The target was a peptidyl-prolyl cis-trans isomerase from green plants, an enzyme that interconverts the two isomers of peptide bonds preceding proline. The site combined a short helix, strand residues and neighbouring loops, and the binder was an antibody Fv.

Target sequence: MLWSLLGNFLALCASGYYDGTIFHRNIKGFMIQGGDPTGTGKGGTSIWGKKFNDEIRESLKHNARGVLSMANSGPNTNGSQFFITYGKQPHLNGLYTVFGRVIHGFEVLDLMEKTQTGTGDRPLAEIRINRVTIHANPLAG

Starting design: VH: QVQLVQSGAEVKKPGASVKVSCKAFGYTFTDYTIHWVRQAPGQGLEWVGWIKFGSGKTRYAQKFQGRVTMTRDTSISTAYMELSRLRSDDTAVYYCARLDLMKNPNLDSWGQGTMVTVSS VL: DIQMTQSPSSVSASVGDRVTIACQASQYIDEFLNWYQQRPGKAPQLLIYAASKLHSGVPSRFSGSGSGTDFTLTINSLQPEDFATYYCQQSESNPLTFGGGTKLEIK

Predicted starting complex, target first:
């Protein structure tokens, strides 16, 4: 159960679920959010077709730039939406599930952060995930 | 756009308990915490604690541990703060305020306040 | 707990004046510092968040600066509605803590 959220994320990546999705919400100095196939901020589901439980670990914190965490609309409402922090966000600790971090490509994160936004913090120039490549799956059998 | 409306003023005797409500109106897409902040007459602002509205998870200031309980009823969008074993120095206006978890952290909406007077 | 120290505790000023209010944190809080305005008999209202960002609807005569431990709220060209009490508040860690307030009075 501890890795169900990571398993969901990797399965969605492998299935092509995130291919062609946008980052619909971008807040400079805070985070960028995506993973919603509808692009509205209200969509997305898990690999199981339903929402699932939080897996919060006290040792996994929003303590740096490039932390990956699952977005939700309340407790145990994880689906497919996720965000990447632009910096330390301690108020999210204990409330959102951290599952990874950026290890390369911080220059791309810098470019994303500088993208101007309109109403609802939506990027004016579209930021899109073209494809996801899985190099090593720690949960693969 | 979010409006917080609190229950009315209360007069209590020492040793009693008080339960203050905070009802949220308006639409929100994001999870949030409701913070309780009190202000004694002529004094500054003092944080009491918060409740994460969706889960009911709480955090209390150490000063209030064992005397405060925060709950919520999601069906009516209402948060509650109950303070027990009241003393005269608990006389204050008790505010609820909202922190949107998916923004830079700040208290962007405040209730009108509930005066709690503790006197013999 | 992070202690927030405001100075001065009160200031007298006239309409049109420029006023600065200082806030110091007892430990490093990055830019996790907010400013609130409280008019007599009213709830506090957010003015500035993340040390320097104006909340929606706040007039541009208000500005905030600082990072780390030392922060400043500046009000340029005071208006009659600005006579109120101002509080800083850190949001870096629980418990959230407020400064003692600065009462801005008409001279």
């Amino acid at each position: 159960m501890l890795w169900s959220l990571l398993g969901n994320f990797l399965a969605l990546c492998a299935s092509g679920y995130y291919d062609g999705t946008i980052f619909h919400r971008n807040i400079k100095g805070f985070m960028i959010q995506g993973g919603d196939p509808t692009g509205t901020g209200k969509g997305g589901t898990s690999i199981w077709g339903k929402k699932f439980n939080d897996e919060i670990r006290e040792s996994l914190k929003h303590n740096a730039r490039g932390v990956l965490s699952m977005a939700n609309s309340g407790p145990n409402t994880n689906g497919s939406q996720f965000f990447i922090t632009y910096g330390k966000q301690p108020h999210l600790n204990g409330l959102y599930t951290v599952f990874g971090r950026v290890i390369h490509g911080f220059e791309v994160l810098d470019l994303m952060e500088k993208t101007q936004t309109g109403t609802g913090d939506r990027p004016l120039a579209e930021i899109r995930i073209n494809r996801v490549t899985i190099h090593a799956n720690p949960l693969a059998g | 756009q979010v409006q917080l409306v609190q229950s009315g003023a209360e007069v209590k005797k020492p040793g009693a308990s008080v339960k203050v409500s905070c009802k949220a109106f308006g639409y929100t897409f994001t999870d949030y915490t409701i913070h309780w902040v009190r202000q004694a007459p002529g004094q500054g602002l003092e944080w009491v604690g918060w409740i994460k509205f969706g889960s009911g998870k709480t955090r209390y200031a150490q000063k209030f541990q064992g005397r405060v309980t925060m709950t919520r009823d999601t069906s009516i969008s209402t948060a509650y703060m109950e303070l027990s074993r009241l003393r005269s120095d608990d006389t204050a206006v008790y505010y609820c305020a909202r922190l949107d978890l998916m923004k830079n952290p700040n208290l962007d909406s405040w209730g009108q306040g509930t005066m709690v007077t503790v006197s013999s | 707990d992070i202690q927030m120290t405001q100075s001065p505790s009160s200031v007298s000023a006239s309409v049109g004046d420029r006023v600065t209010i200082a806030c110091q944190a007892s430990q490093y809080i990055d830019e996790f510092l907010n400013w609130y305005q409280q008019r007599p008999g009213k709830a506090p209202q957010l003015l500035i968040y993340a040390a320097s960002k104006l909340h929606s609807g706040v007039p541009s005569r208000f500005s905030g600066s600082g990072s780390g431990t030392d922060f400043t709220l500046t009000i340029n060209s005071l208006q009659p509605e600005d006579f109120a009490t101002y509080y800083c508040q850190q949001s870096e860690s629980n418990p959230l803590t407020f400064g003692g307030g600065t009462k801005l009075e008409i001279k």

Numbering was sequential along each chain, rather than by an antibody scheme; binder residues are marked VH or VL, and unmarked residues belong to the target. The helix supplied Pro90, His91 and Leu92, the strands Arg25, Ile27 and Phe30, and the loops Asn72 to Pro75, Lys88 and Asn93 to Tyr96. Initially, CDR-H3 lay against His91 and Arg25, CDR-H2 against Pro75 and Leu95, and VL against Lys88 and Pro90. All structures and outcomes were computed from models of the interface, not measured.

## Design 1

Relative to the starting design, VH M102K + VL E92D strengthened the predicted association with the target. In CDR-H3, VH Met102 had packed against Phe83 and Tyr96 and hydrogen-bonded to Arg25 through its backbone. The pose shifted, and the lysine lay against Ile27 and Phe30, close to the like charge of Arg25. In CDR-L3, the shorter VL Asp92 preserved the salt bridge to Lys88.

Elsewhere, VH Asp31 gained a salt bridge to Arg25, VH Ser55 met Gly74 and VH Lys57 met Pro75, while VH Leu101 left Tyr96. The gains may have outweighed the charge repulsion, but neither mutation could be credited alone. Both were carried forward.

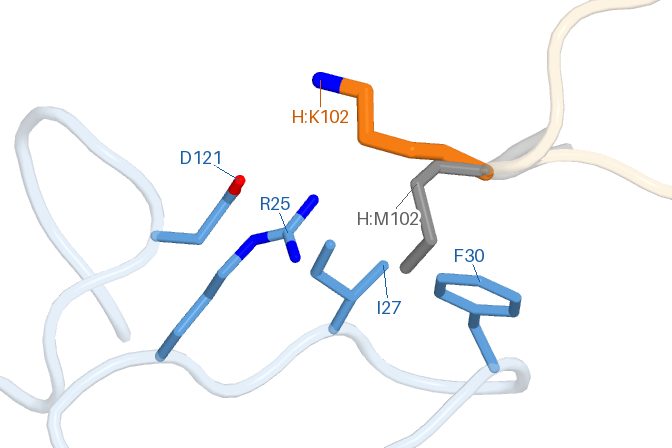
VH M102K near Arg25, Ile27 and Phe30, with the old binder laid onto the new pose, the old side chain gray, the new one orange and target residues blue. In every panel, a dashed line is a polar contact in that particular model; a bond that most other predictions lack is treated as absent in the text.

## Design 2

The computed effect of VH D31G + VL F32L was to weaken binding greatly. VH Asp31 in CDR-H1 had paired with Arg25, and VL Phe32 in CDR-L1 had rested on Lys88 and Pro90. The variant could not be placed reliably; losing the charge, the ring or both may have been responsible.

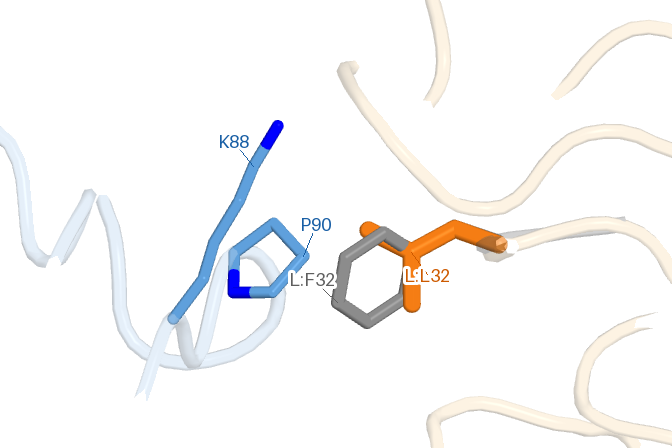
VL F32L beside Lys88 and Pro90.

## Design 3

VL D92I was expected to make binding much weaker. Isoleucine could not replace the aspartate's salt bridge to Lys88, and no dependable binding mode emerged, suggesting that this charge pair mattered.

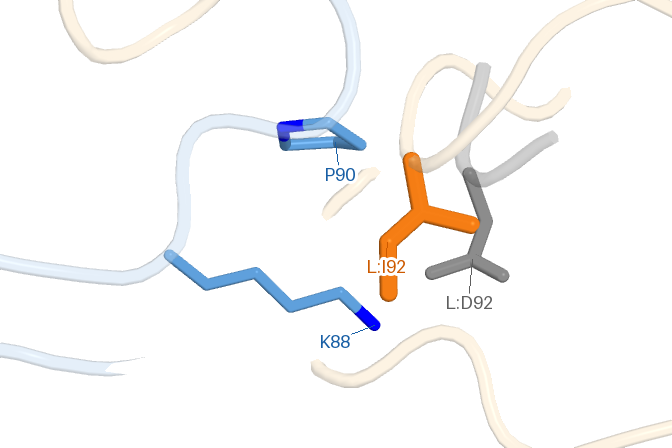
VL D92I beside Lys88 and Pro90.

## Design 4

VH K103L was a large predicted regression from the running best. VH Lys103 in CDR-H3 had hydrogen-bonded to His91 through its backbone, and the leucine variant had no trustworthy pose. A backbone contact did not explain this dependence on the side chain.

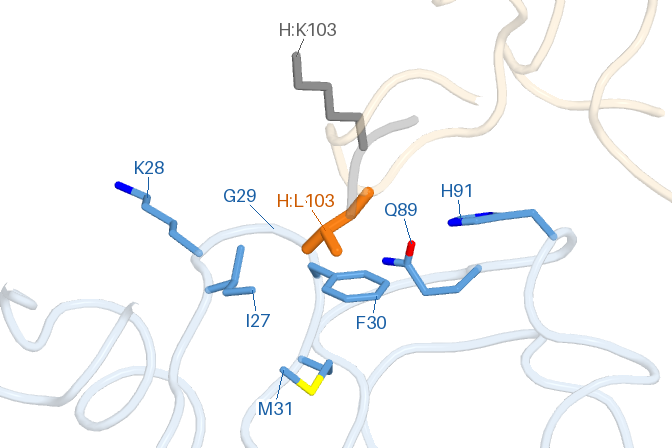
VH K103L near Ile27, Phe30 and His91.

## Design 5

Relative to the running best, VH K103T + VL D92E greatly weakened the modelled association. The pose was too uncertain to follow either the His91 hydrogen bond or the Lys88 salt bridge. VL Glu92 had paired with Lys88 in the starting design, which cast suspicion on the threonine, although the mutations were not separated.

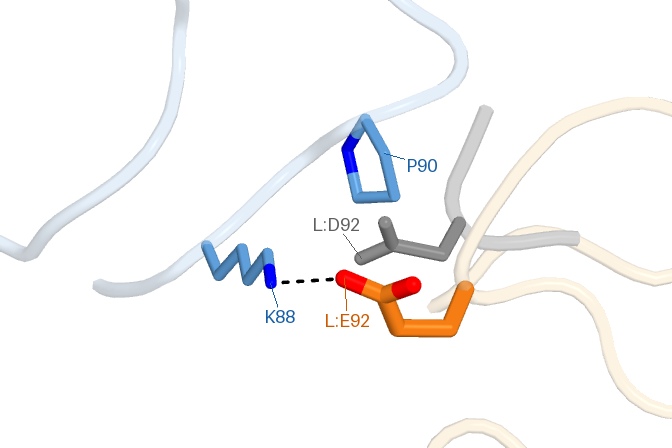
VL D92E beside Lys88 and Pro90.

## Design 6

What VH K102L did to predicted binding was weaken it sharply. Leucine removed the like charge near Arg25 and might have suited the lysine's nonpolar partners, Ile27 and Phe30, yet no reliable complex resulted. A long, unbranched chain, shared by lysine and the original methionine, may have fitted better.

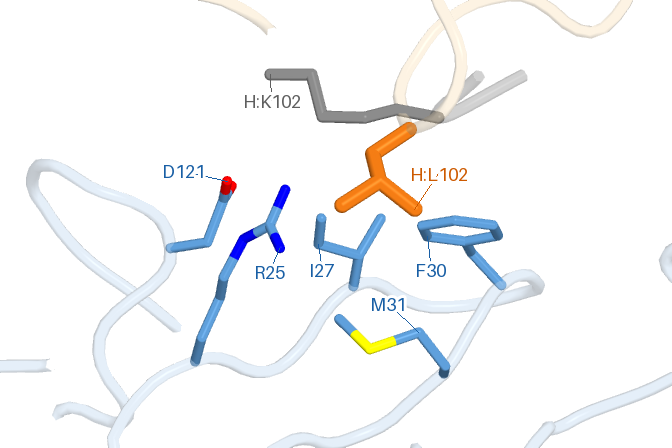
VH K102L near Arg25, Ile27 and Phe30.

## Design 7

There was reason to expect that VH K103Q made binding far weaker. Glutamine remained polar and flexible, but the binder's placement, including its backbone bond to His91, became uncertain. Polarity alone apparently could not substitute for lysine's charge or reach.

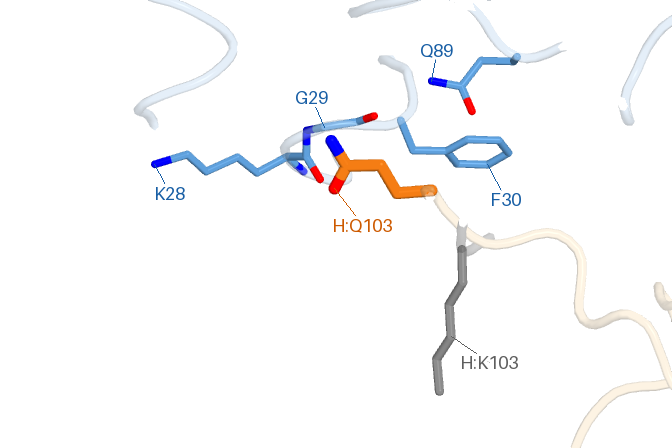
VH K103Q near Lys28, Gly29, Phe30 and Gln89.

## Design 8

VH K57Q was a predicted improvement on the running best. In CDR-H2, glutamine retained the lysine's packing against Pro75 and Leu95 and added a hydrogen bond to the Gly94 backbone, a contact the lysine had made in the starting pose. VH Ser55 lost its packing against Gly74. The neutral amide plausibly suited an exposed backbone flanked by nonpolar residues, and the mutation was kept.

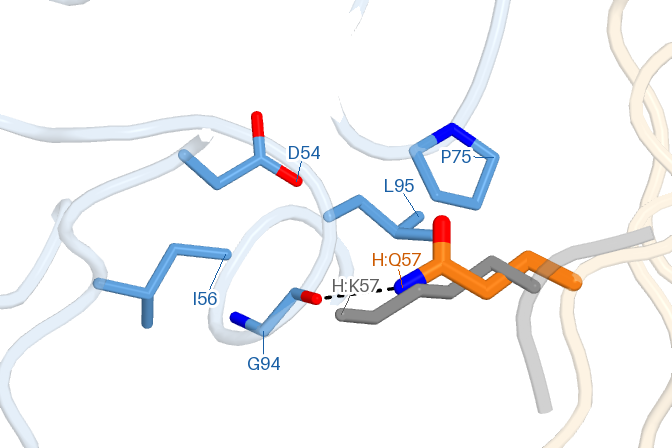
VH K57Q near Pro75, Gly94 and Leu95.

## Design 9

Relative to the running best, VH K102P severely weakened the computed association. The lysine had lain along Ile27 and Phe30, whereas the proline variant yielded no credible pose. Proline's short reach and constrained backbone may both have disrupted the fit of CDR-H3.

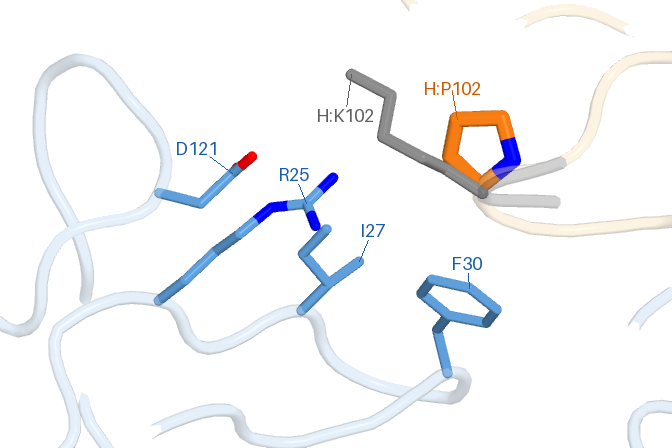
VH K102P near Arg25, Ile27 and Phe30.

## Design 10

The modelled effect of VH K103Y was to weaken binding greatly. Tyrosine kept the backbone hydrogen bond to His91, so the contacts did not account for the loss. As with the other replacements here, some property of the lysine side chain seemed to be missing.

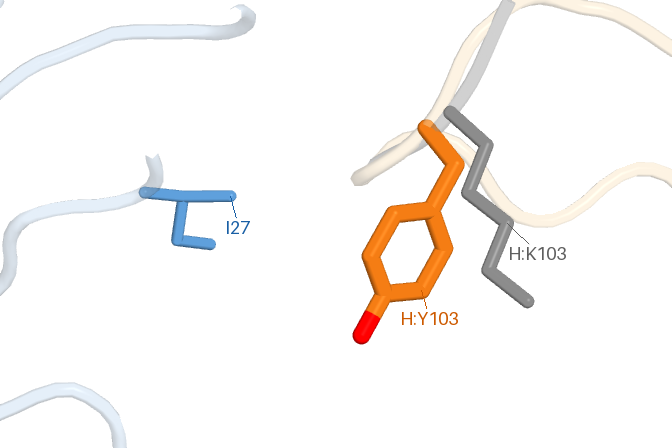
VH K103Y beside Ile27.

## Design 11

VL D30Y was expected to make binding much weaker. In CDR-L1, the aspartate's salt bridge to Lys88 gave way to tyrosine packing against the same residue. Ring contact was apparently a poor substitute for a complementary charge.

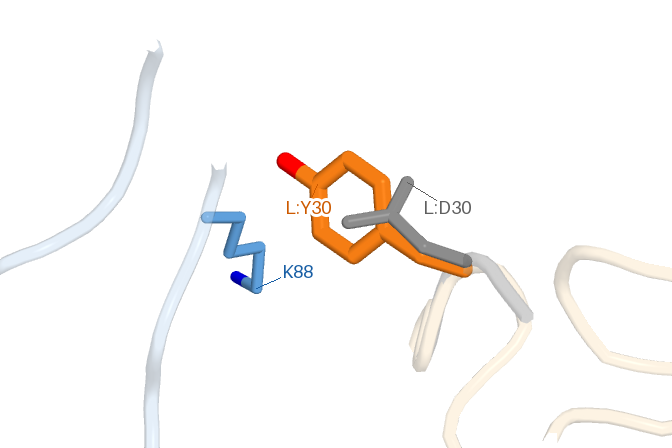
VL D30Y beside Lys88.

## Design 12

VH S55G was a computed improvement on the running best. Serine and glycine alike only grazed Ser73, Gly74 and Pro75 from CDR-H2, but VH Gln57 gained a hydrogen bond to Asn72, and VH Leu101 gained packing against Leu92. Glycine's small size or backbone freedom may have let the interface settle more closely. The mutation was carried forward.

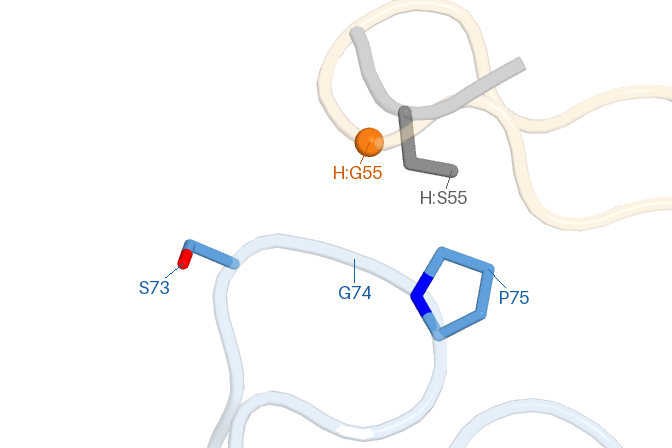
VH S55G beside Ser73, Gly74 and Pro75.

## Design 13

Relative to the running best, VH L101Q + VL D92Y greatly weakened the predicted association. VH Leu101 in CDR-H3 had nestled against His91, Leu92 and Leu95, with a backbone hydrogen bond to His91, while VL Asp92 had paired with Lys88. No reliable pose remained. Either a polar amide in a largely nonpolar patch or the missing salt bridge could have been responsible.

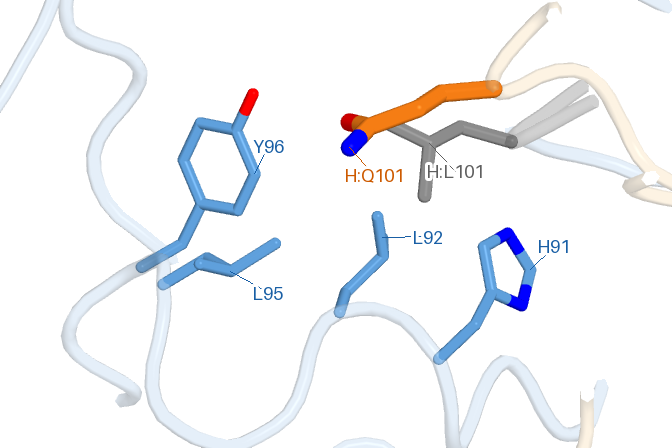
VH L101Q near His91, Leu92, Leu95 and Tyr96.

## Design 14

What VL F32N did to modelled binding was weaken it markedly. The phenylalanine had covered Lys88 and Pro90, and the asparagine variant could not be positioned with confidence. Consistent with Design 2, this surface appeared to prefer a broad aromatic face.

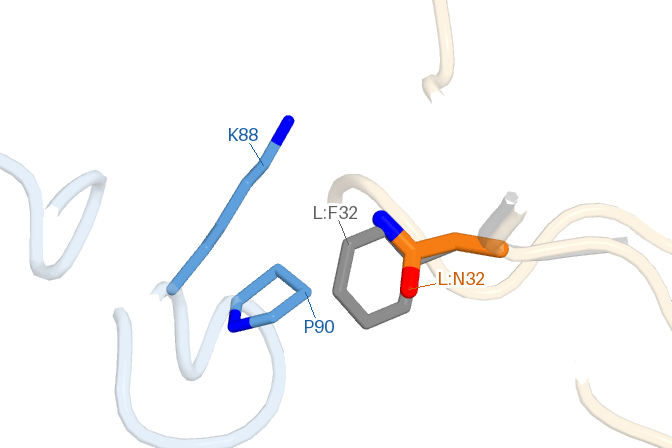
VL F32N beside Lys88 and Pro90.

## Design 15

There was reason to expect that VH K102Y made binding far weaker. Tyrosine retained the packing against Ile27 and Phe30 and added both packing and a hydrogen bond with Arg25. However, VH Asp31 lost its salt bridge to Arg25, VH Gln57 its bond to Asn72, and VH Leu101 its contact with Leu92. The bulky ring probably gained local contacts at the expense of the wider fit.

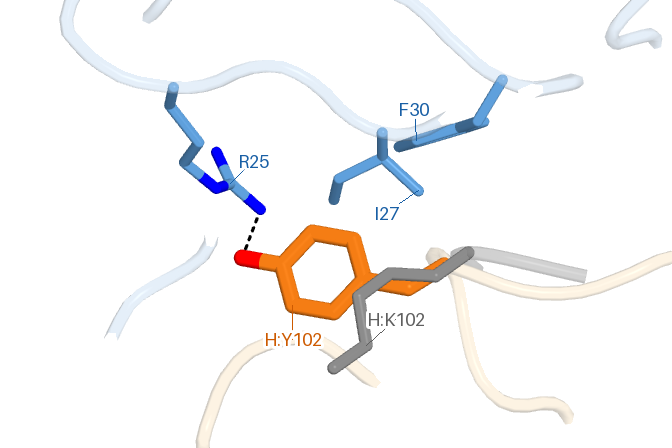
VH K102Y near Arg25, Ile27 and Phe30.

## Overall result

Design 12 was the overall best, carrying VH S55G + VH K57Q + VH M102K + VL E92D. Its interface was modelled with confidence, and its predicted binding was far better than that of the starting design.

Final design: VH: QVQLVQSGAEVKKPGASVKVSCKAFGYTFTDYTIHWVRQAPGQGLEWVGWIKFGGGQTRYAQKFQGRVTMTRDTSISTAYMELSRLRSDDTAVYYCARLDLKKNPNLDSWGQGTMVTVSS VL: DIQMTQSPSSVSASVGDRVTIACQASQYIDEFLNWYQQRPGKAPQLLIYAASKLHSGVPSRFSGSGSGTDFTLTINSLQPEDFATYYCQQSDSNPLTFGGGTKLEIK

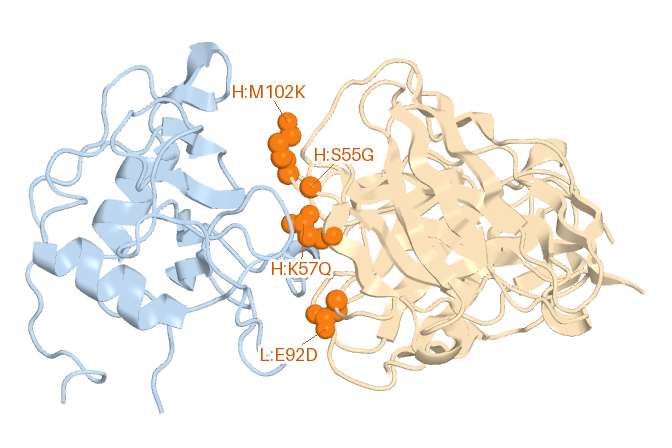
The final complex, with the target pale blue, the binder pale orange and side chains that differ from the start as orange spheres.

The predictions favored acidic partners for the target's basic residues: VH Asp31 for Arg25, and both VL Asp30 and VL Asp92 for Lys88. They also favored nonpolar packing around the helix, with aromatic VL Phe32 on Lys88 and Pro90, and VH Leu101 on His91, Leu92 and Leu95. VH Trp50 and VH Lys52 on Leu95, and VH Leu99 and VH Pro105 on His91, completed this surface but were never varied.

In CDR-H3, the preferred residues were VH Lys102, reaching along Ile27 and Phe30, and VH Lys103, whose advantage went unexplained by its backbone bond to His91. Beside the loop from Asn72 to Pro75, the models favored the minimal VH Gly55 and the neutral amide of VH Gln57. They disfavored removing the acids, shrinking VL Phe32, replacing VH Lys103, or putting a branched or ring-bearing residue at VH position 102, even one that added local contacts.